Interviewer: How does an antibody grip a site where aromatic rings sit among charged side chains and exposed loop backbone? That is the problem posed by the PpiC domain of the chaperone SurA from Saccharophagus degradans.

The target sequence is: VNQTRARHILVKTSEILNDAKAEAKLKDIRQQILDGADFAELAKTHSEDIGSRMSGGDLGWATPGTFVPAFEKTMAETKEGEISQPFKSRFGWHIMKVEE

The starting Fv is: VH: QVQLVQSGAEVKKPGASVKVSCKAFGYTFTNYLIHWVRQAPGQGLEWVGWINPDDGDTNYAQKFQGRVTMTRDTSISTAYMELSRLRSDDTAVYYCARSALYKGRLDIWGQGTMVTVSS VL: DIQMTQSPSSVSASVGDRVTIACRASESIGSYLNWYQQRPGKAPQLLIYAASNLQSGVPSRFSGSGSGTDFTLTINSLQPEDFATYYCQQSYDDSWTFGGGTKLEIK

Co-folded model of the target and the binder:
């Protein structure tokens, strides 16, 4: 059974925060994680996904076809334990950590 | 326990508008998309669109673009669908249903609201 | 829009039978295919998601298979409560579509 567990941080775009700024904000957050900051704590601080932010961005377990295509592409491209580059969905911009 | 409860049946004349409500119980309203799906008598299911209750963002099927408006009131955990310039072929049961934000499936459905458009 | 074609449009079967319902997408949708059951006078209920995963509470006599464009819902050992209309639905693109439905009737 193919199952993936992941976390994410969402930054929404707005009239004030365009695509480039949202992407840059996520690159900064990603670098903080690479430098030793905890993904879950940064999700609680920065993520605009109210559904997962309080659980540290936890998306839970999924099999292929469970998540929208943008998420599944990123999950497939991201090794266990690694943090994706910023990627865009209909909801805004994200980074994702694949946990298992 | 987790449920969606919709407003009662409506009878409207052609050219009017209808607004159907969908109240969420037993879960955090802003964590899930609310979709609207309709079913004309004796017909199949037709997706109308969704609203994200968190920020109010919407996505409408092309067929309904310009005639449908989806809104919500997070203080009472309620989503709304308004359909304007009604025609007789808008007669249908309108369902609300939820999906997890990033998952493409409708796991909880409301009981449906019959909207009848007749002269 | 991605067109979803179900076949047959109706099927008559007896309790205990094995029934297979087909769903075809007009273009590849990977595994982004759900099945819903709608009993007469009731709202649809999610049955299978992501082509082959049973929703919680769904009996194991239901199974789904397929990927790409061709999908199948199978009911083994049909029960009285399984007489309903079944719909497939794609969630691959931004504009969701349902199949036309397959009505399963008592023979």
């Amino acid at each position: 059974v193919n199952q993936t567990r992941a976390r994410h941080i969402l930054v929404k775009t707005s009239e004030i925060l365009n695509d480039a700024k949202a992407e840059a904000k996520l690159k900064d957050i990603r670098q903080q994680i690479l430098d030793g900051a905890d993904f879950a704590e940064l999700a609680k601080t920065h993520s605009e996904d109210i559904g997962s932010r309080m659980s540290g961005g936890d998306l839970g377990w999924a099999t292929p076809g469970t998540f929208v295509p943008a998420f599944e592409k990123t999950m497939a491209e991201t090794k266990e334990g690694e943090i994706s580059q910023p990627f865009k969905s209909r909801f805004g911009w994200h980074i994702m950590k694949v946990e298992e | 326990q987790v449920q969606l409860v919709q407003s009662g049946a409506e009878v409207k004349k052609p050219g009017a508008s209808v607004k159907v409500s969908c109240k969420a119980f037993g879960y955090t309203f802003t964590n899930y998309l609310i979709h609207w799906v309709r079913q004309a008598p004796g017909q199949g299911l037709e997706w109308v669109g969704w609203i994200n209750p968190d920020d109010g963002d919407t996505n409408y099927a092309q067929k309904f673009q310009g005639r449908v408006t989806m809104t919500r009131d997070t203080s009472i955990s309620t989503a709304y669908m308004e359909l304007s310039r009604l025609r007789s072929d808008d007669t249908a049961v309108y369902y609300c249903a939820r999906s997890a934000l990033y998952k493409g499936r409708l796991d909880i459905w409301g009981q449906g609201t019959m909207v009848t458009v007749s002269s | 829009d991605i067109q979803m074609t179900q076949s047959p449009s109706s099927v008559s079967a007896s309790v205990g039978d094995r029934v297979t319902i087909a769903c075809r997408a007009s273009e590849s949708i990977g595994s982004y295919l759900n099945w819903y059951q709608q009993r007469p006078g009731k709202a649809p209920q999610l049955l299978i998601y992501a082509a082959s995963n049973l929703q919680s509470g769904v009996p194991s006599r239901f199974s789904g298979s397929g990927s790409g464009t061709d999908f199948t819902l199978t009911i083994n050992s049909l029960q009285p409560e399984d007489f309903a209309t079944y719909y497939c639905q794609q969630s691959y693109d931004d504009s969701w579509t349902f199949g036309g439905g397959t009505k399963l009737e008592i023979k």

Designer: It has to cover nonpolar surface without leaving buried polar groups unpaired. All structures and binding effects here are computed predictions, not measurements. Binder residues are marked VH or VL, and numbering is sequential along each chain.

Interviewer: What does VH N31Y do in CDR-H1?

Designer: Predicted binding is stronger. The asparagine rests against target Gly51, while tyrosine also reaches Ile50, so the ring probably helps by covering more nonpolar surface. This candidate becomes the template, the design that further replacements are made on and compared with.

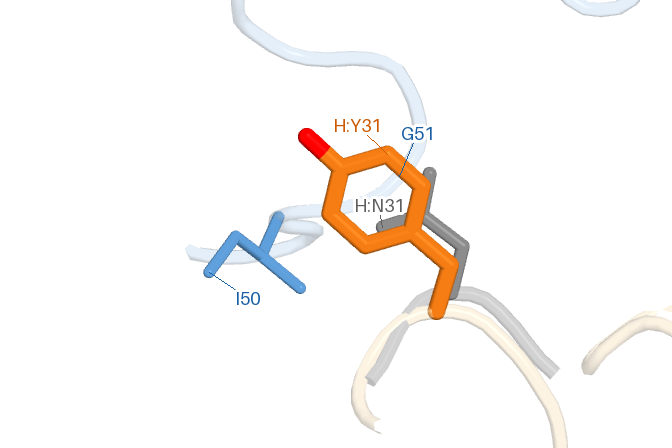
VH N31Y is shown with the old side chain gray, the new one orange, and target Ile50 and Gly51 blue. The close-ups each come from a single predicted structure, whose polar contacts are dashed; some don't hold up in repeat predictions, and the text doesn't count them.

Interviewer: How about VL S31Y, N53T and S95E together?

Designer: Predicted binding is essentially unchanged, so the template stays. VL Tyr31 leans on target Pro64, which serine only grazes. VL Thr53 preserves the asparagine's hydrogen bond to target Thr63, and VL position 95 has no steady partner either way.

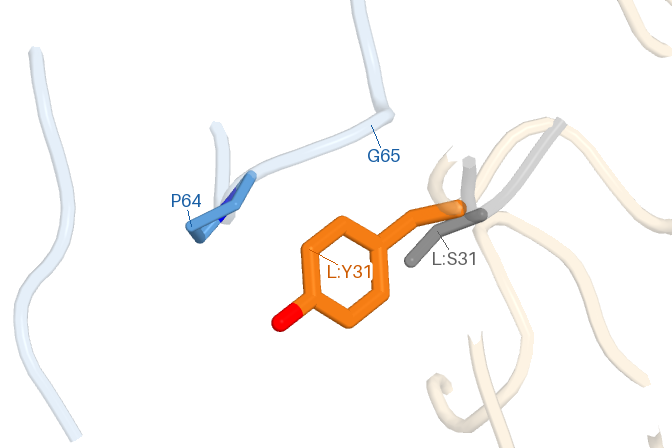
VL S31Y appears beside target Pro64 and Gly65.

Interviewer: And VL A50Q, in CDR-L2?

Designer: That makes predicted binding far weaker, and alanine stays. Its methyl group lies against target Gly65. The glutamine candidate cannot be placed reliably on the target, so its contacts are unknown, but a longer side chain plausibly lacks room so near the target's backbone.

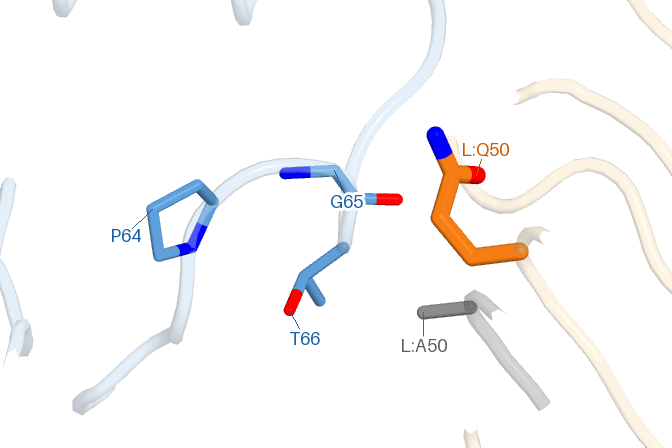
VL A50Q is drawn with target Pro64, Gly65 and Thr66.

Interviewer: What comes of VH Y102F, in CDR-H3?

Designer: Stronger predicted binding, and a new template. Both rings sit among target His8, Asp49, Phe71, Phe91 and His94, with a backbone hydrogen bond to Val68. Phenylalanine gives up contact with target Leu59 and settles against Val68. This largely aromatic pocket seems not to need the hydroxyl, though the contacts leave the gain mostly unexplained.

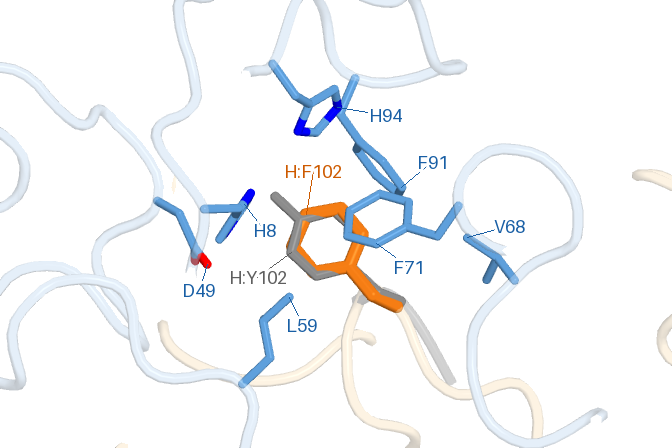
VH Y102F is shown among target His8, Asp49, Leu59, Val68, Phe71, Phe91 and His94.

Interviewer: What about VH L101V paired with VL D94E?

Designer: The pair gives stronger predicted binding and is carried forward. VH Val101 touches target Phe91 as leucine does. In CDR-L3, VL Asp94 has no steady contact in the template, whereas the longer glutamate lies against target Arg90 and forms a salt bridge.

Elsewhere, VH Asn59 meets Arg90 and VL Tyr32 gains a hydrogen bond to target Glu72, while VH Leu33 leaves Phe91. Neither replacement can take the credit alone.

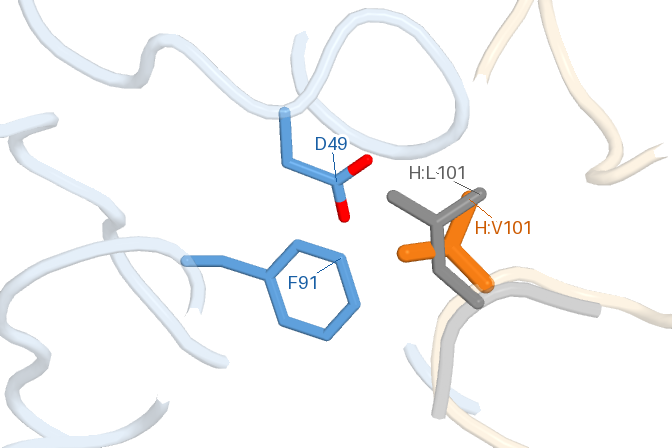
VH L101V appears with target Asp49 and Phe91.

Interviewer: Then how does VL E94Y fare?

Designer: Predicted binding is weaker, so glutamate remains. Tyrosine loses the salt bridge to target Arg90 and finds no steady partner, and VL Tyr32 loses its hydrogen bond to target Glu72. New CDR-H3 contacts with target Leu59 and Trp61 apparently do not compensate. This replacement alters both charge and bulk, so it cannot separate their effects.

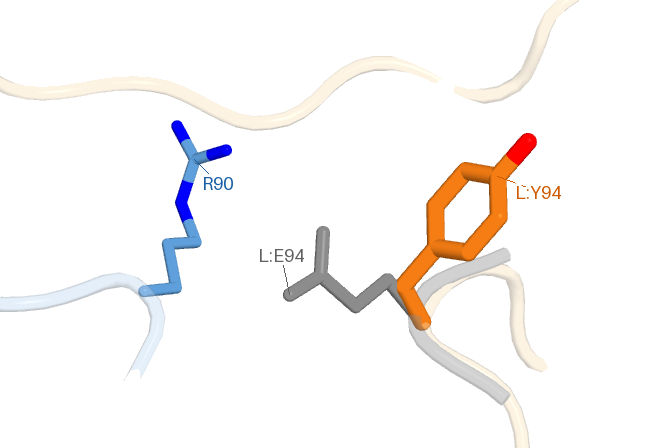
VL E94Y is shown with target Arg90.

Interviewer: What happens with VH K103V and VL Y32T?

Designer: Predicted binding becomes much weaker, and neither is kept. In CDR-L1, VL Tyr32 spreads over target Gly65, Phe67, Val68, Pro69 and Glu72, hydrogen bonding to Glu72 and the Phe67 backbone. Threonine reaches only Gly65. VH Val103 retains the lysine's contacts with target Thr66 and Phe67 but loses its hydrogen bond to the Leu59 backbone.

Losing the tyrosine's broad coverage is a likely cause, despite some new contacts elsewhere, but the two effects are not isolated.

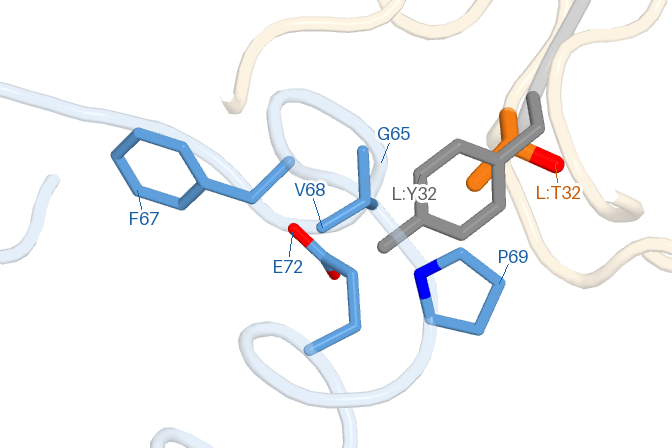
VL Y32T is drawn with target Gly65, Phe67, Val68, Pro69 and Glu72.

Interviewer: And VH G104V, in CDR-H3?

Designer: This candidate has stronger predicted binding and becomes the template. Glycine only brushes target Thr66. Valine makes a backbone-to-backbone hydrogen bond with it and nestles against Phe67 and Val68, although VH Phe102 loses its packing against Val68. The branched side chain may both fill a nonpolar gap and steady the loop, since it allows fewer backbone shapes than glycine.

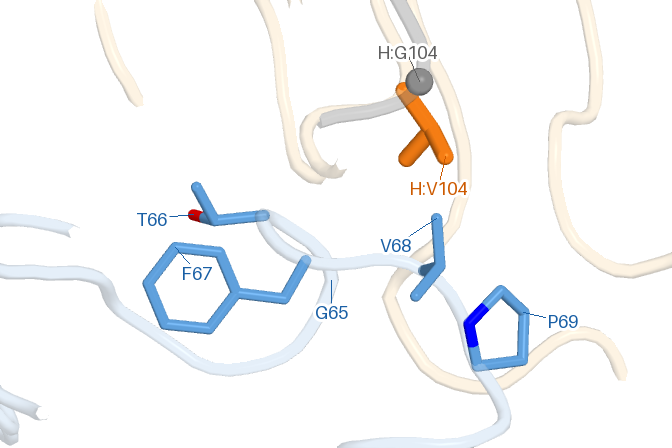
VH G104V is shown beside the target stretch from Gly65 to Pro69.

Interviewer: What about combining VH T58H, VH V104Y and VL E94Q?

Designer: Together they give weaker predicted binding and are dropped. VH Tyr104 touches target Val68, Pro69 and Phe91, but gives up valine's Phe67 contact and backbone bond to Thr66. VL Gln94 still meets target Arg90 but, being neutral, forms no salt bridge. VH His58 keeps threonine's backbone hydrogen bond to Arg90. The larger ring at 104 may displace the loop, though no single replacement can be blamed.

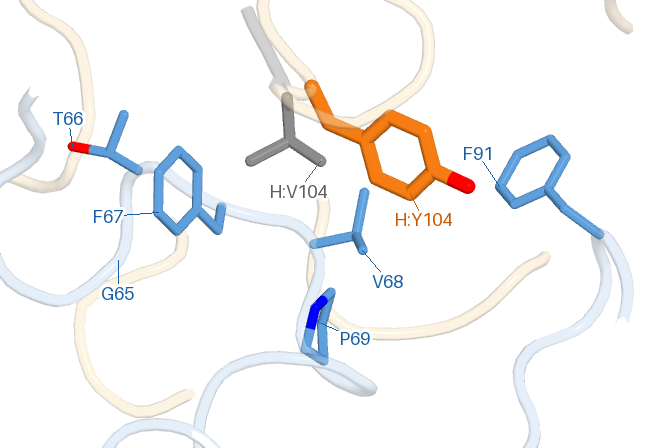
VH V104Y appears with target Gly65 through Pro69 and Phe91.

Interviewer: How does VL S91T compare?

Designer: Predicted binding stays about level, and serine is retained. Either side chain at this CDR-L3 position only skims target Pro69, so the extra methyl seems to find little to cover.

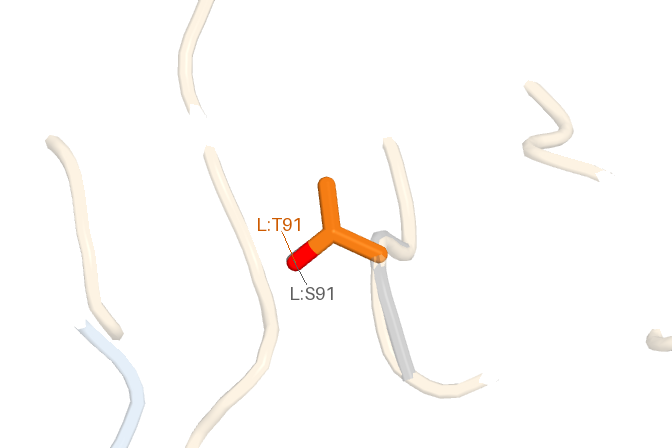
VL S91T is shown with no target residue close enough to draw.

Interviewer: And the framework replacement VL Y49R?

Designer: There is no appreciable change in predicted binding, and the template stands. Tyrosine grazes target Thr66, and arginine has no lasting contact. Elsewhere, VL Glu94 loses its salt bridge to target Arg90, VH Asn59 leaves that arginine, and VH Val104 leaves target Phe67, all without evident cost.

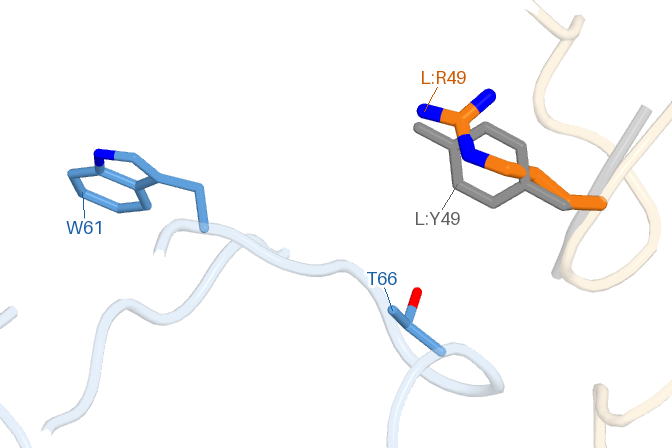
VL Y49R is drawn with target Trp61 and Thr66.

Interviewer: What does VH F102Y do on this template?

Designer: It leaves predicted binding about the same, so phenylalanine stays. Tyrosine keeps the same pocket contacts and backbone bond, while target Phe67 trades contact with VH Val104 for VL Tyr32. Phenylalanine's earlier advantage may therefore depend on its surroundings, and the pocket evidently can accept a hydroxyl.

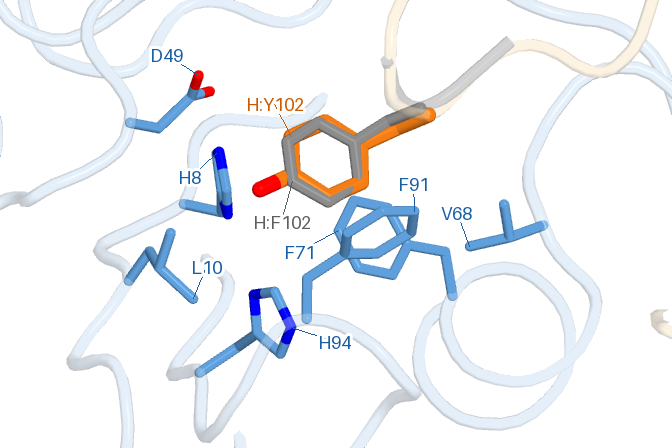
VH F102Y is shown among target His8, Leu10, Asp49, Val68, Phe71, Phe91 and His94.

Interviewer: And VH F102W?

Designer: With tryptophan, predicted binding is weaker, and the candidate is set aside. It retains phenylalanine's contacts, adds packing against target Leu10, Leu59 and Val68, and hydrogen bonds to Asp49. However, neighbouring VH Val101 loses target Phe91. The larger ring may crowd the pocket and shift the loop, so more contacts need not mean a better fit.

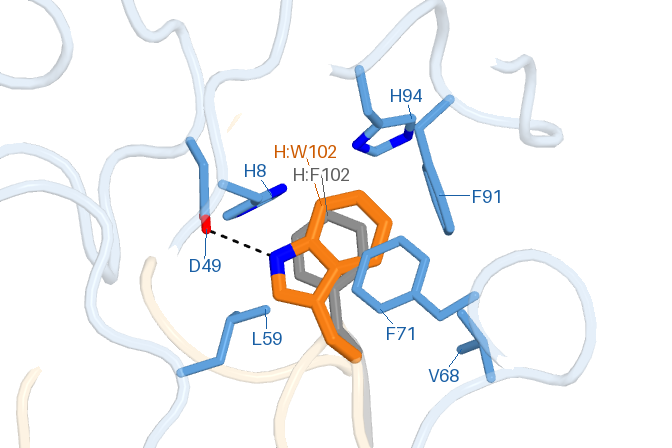
VH F102W appears among target His8, Asp49, Leu59, Val68, Phe71, Phe91 and His94.

Interviewer: What follows from VL E94L?

Designer: Predicted binding hardly moves, and the template keeps glutamate. Leucine only brushes target Arg90, with no salt bridge. VL Tyr92 gains target Pro69, while VH Asn59 and Val104 lose Arg90 and Phe67 respectively. The salt bridge thus looks dispensable, and tyrosine's setback here may owe more to its size or shape than to lost charge.

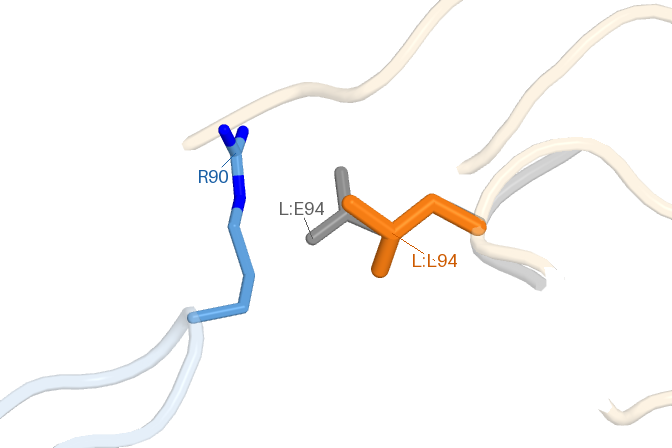
VL E94L is drawn with target Arg90.

Interviewer: How about VH N59Q, in CDR-H2?

Designer: Predicted binding is much the same, so it is not adopted. Glutamine hydrogen bonds to target Arg90 where asparagine rests against it, but the VL Glu94 salt bridge disappears. The arginine may simply be exchanging one polar partner for another.

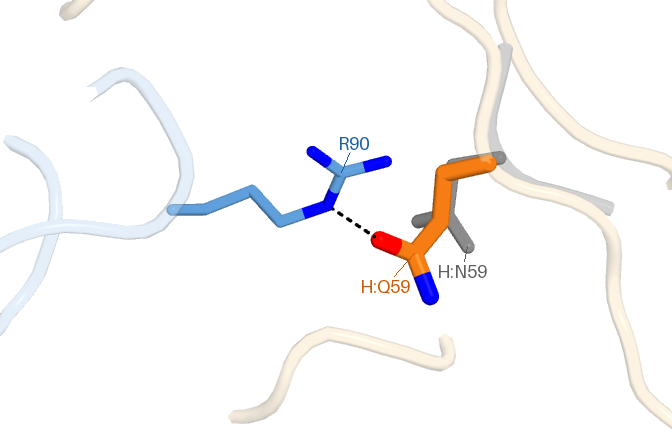
VH N59Q is shown beside target Arg90.

Interviewer: And VH P53A, A100E and R105H together?

Designer: Predicted binding is slightly stronger, and all three are carried forward. VH positions 53, in CDR-H2, and 100, in CDR-H3, have no steady target contact before or after. VH His105 only skims target Thr66, as arginine does. The contacts do not explain this small gain.

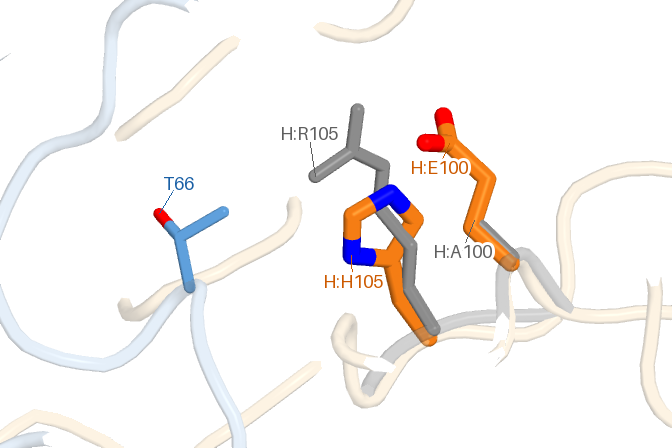
VH R105H and A100E appear with target Thr66.

Interviewer: Which design comes out best overall?

Designer: That latest candidate, carrying VH N31Y, P53A, A100E, L101V, Y102F, G104V and R105H, plus VL D94E. Its predicted binding is far stronger than the starting design's, and its interface is modelled with confidence.

Its sequence is: VH: QVQLVQSGAEVKKPGASVKVSCKAFGYTFTYYLIHWVRQAPGQGLEWVGWINADDGDTNYAQKFQGRVTMTRDTSISTAYMELSRLRSDDTAVYYCARSEVFKVHLDIWGQGTMVTVSS VL: DIQMTQSPSSVSASVGDRVTIACRASESIGSYLNWYQQRPGKAPQLLIYAASNLQSGVPSRFSGSGSGTDFTLTINSLQPEDFATYYCQQSYDESWTFGGGTKLEIK

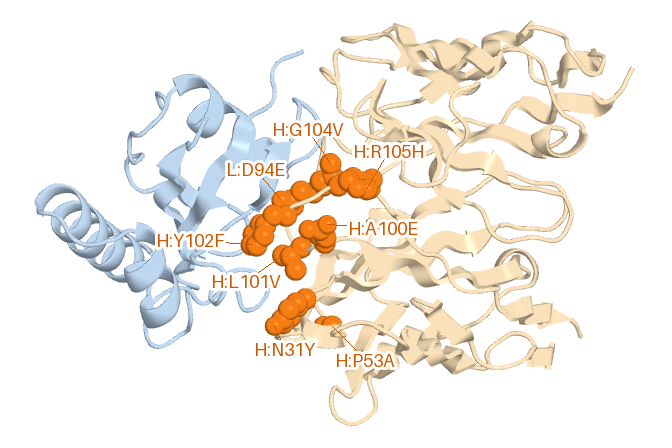
The whole final complex is shown with the target pale blue, the binder pale orange, and side chains that differ from the start as orange spheres.

Interviewer: So what does this target want from a binder?

Designer: The predictions favor a single aromatic ring at VH 102, phenylalanine or, in the later template, tyrosine, in the pocket around target His8, Phe71, Phe91 and His94. They favor compact valine at VH 104, with the backbones at 102 and 104 bonding to target Val68 and Thr66 respectively. Tyrosine suits VH 31, over target Ile50 and Gly51, and probably VL 32, along the stretch from Gly65 to Glu72.

Around that core, VH Trp50 and Val101 cover target Phe91, VH Asp54 and Asp55 pair with target Lys12, and VH Asp57 and VL Glu94 pair with target Arg90, although leucine serves about as well at VL 94.

The predictions argue against glutamine in place of the small VL Ala50, tryptophan at VH 102 and tyrosine at VL 94. Less certainly, because they come with other replacements, they also discourage shrinking VL Tyr32 or enlarging VH Val104 to tyrosine.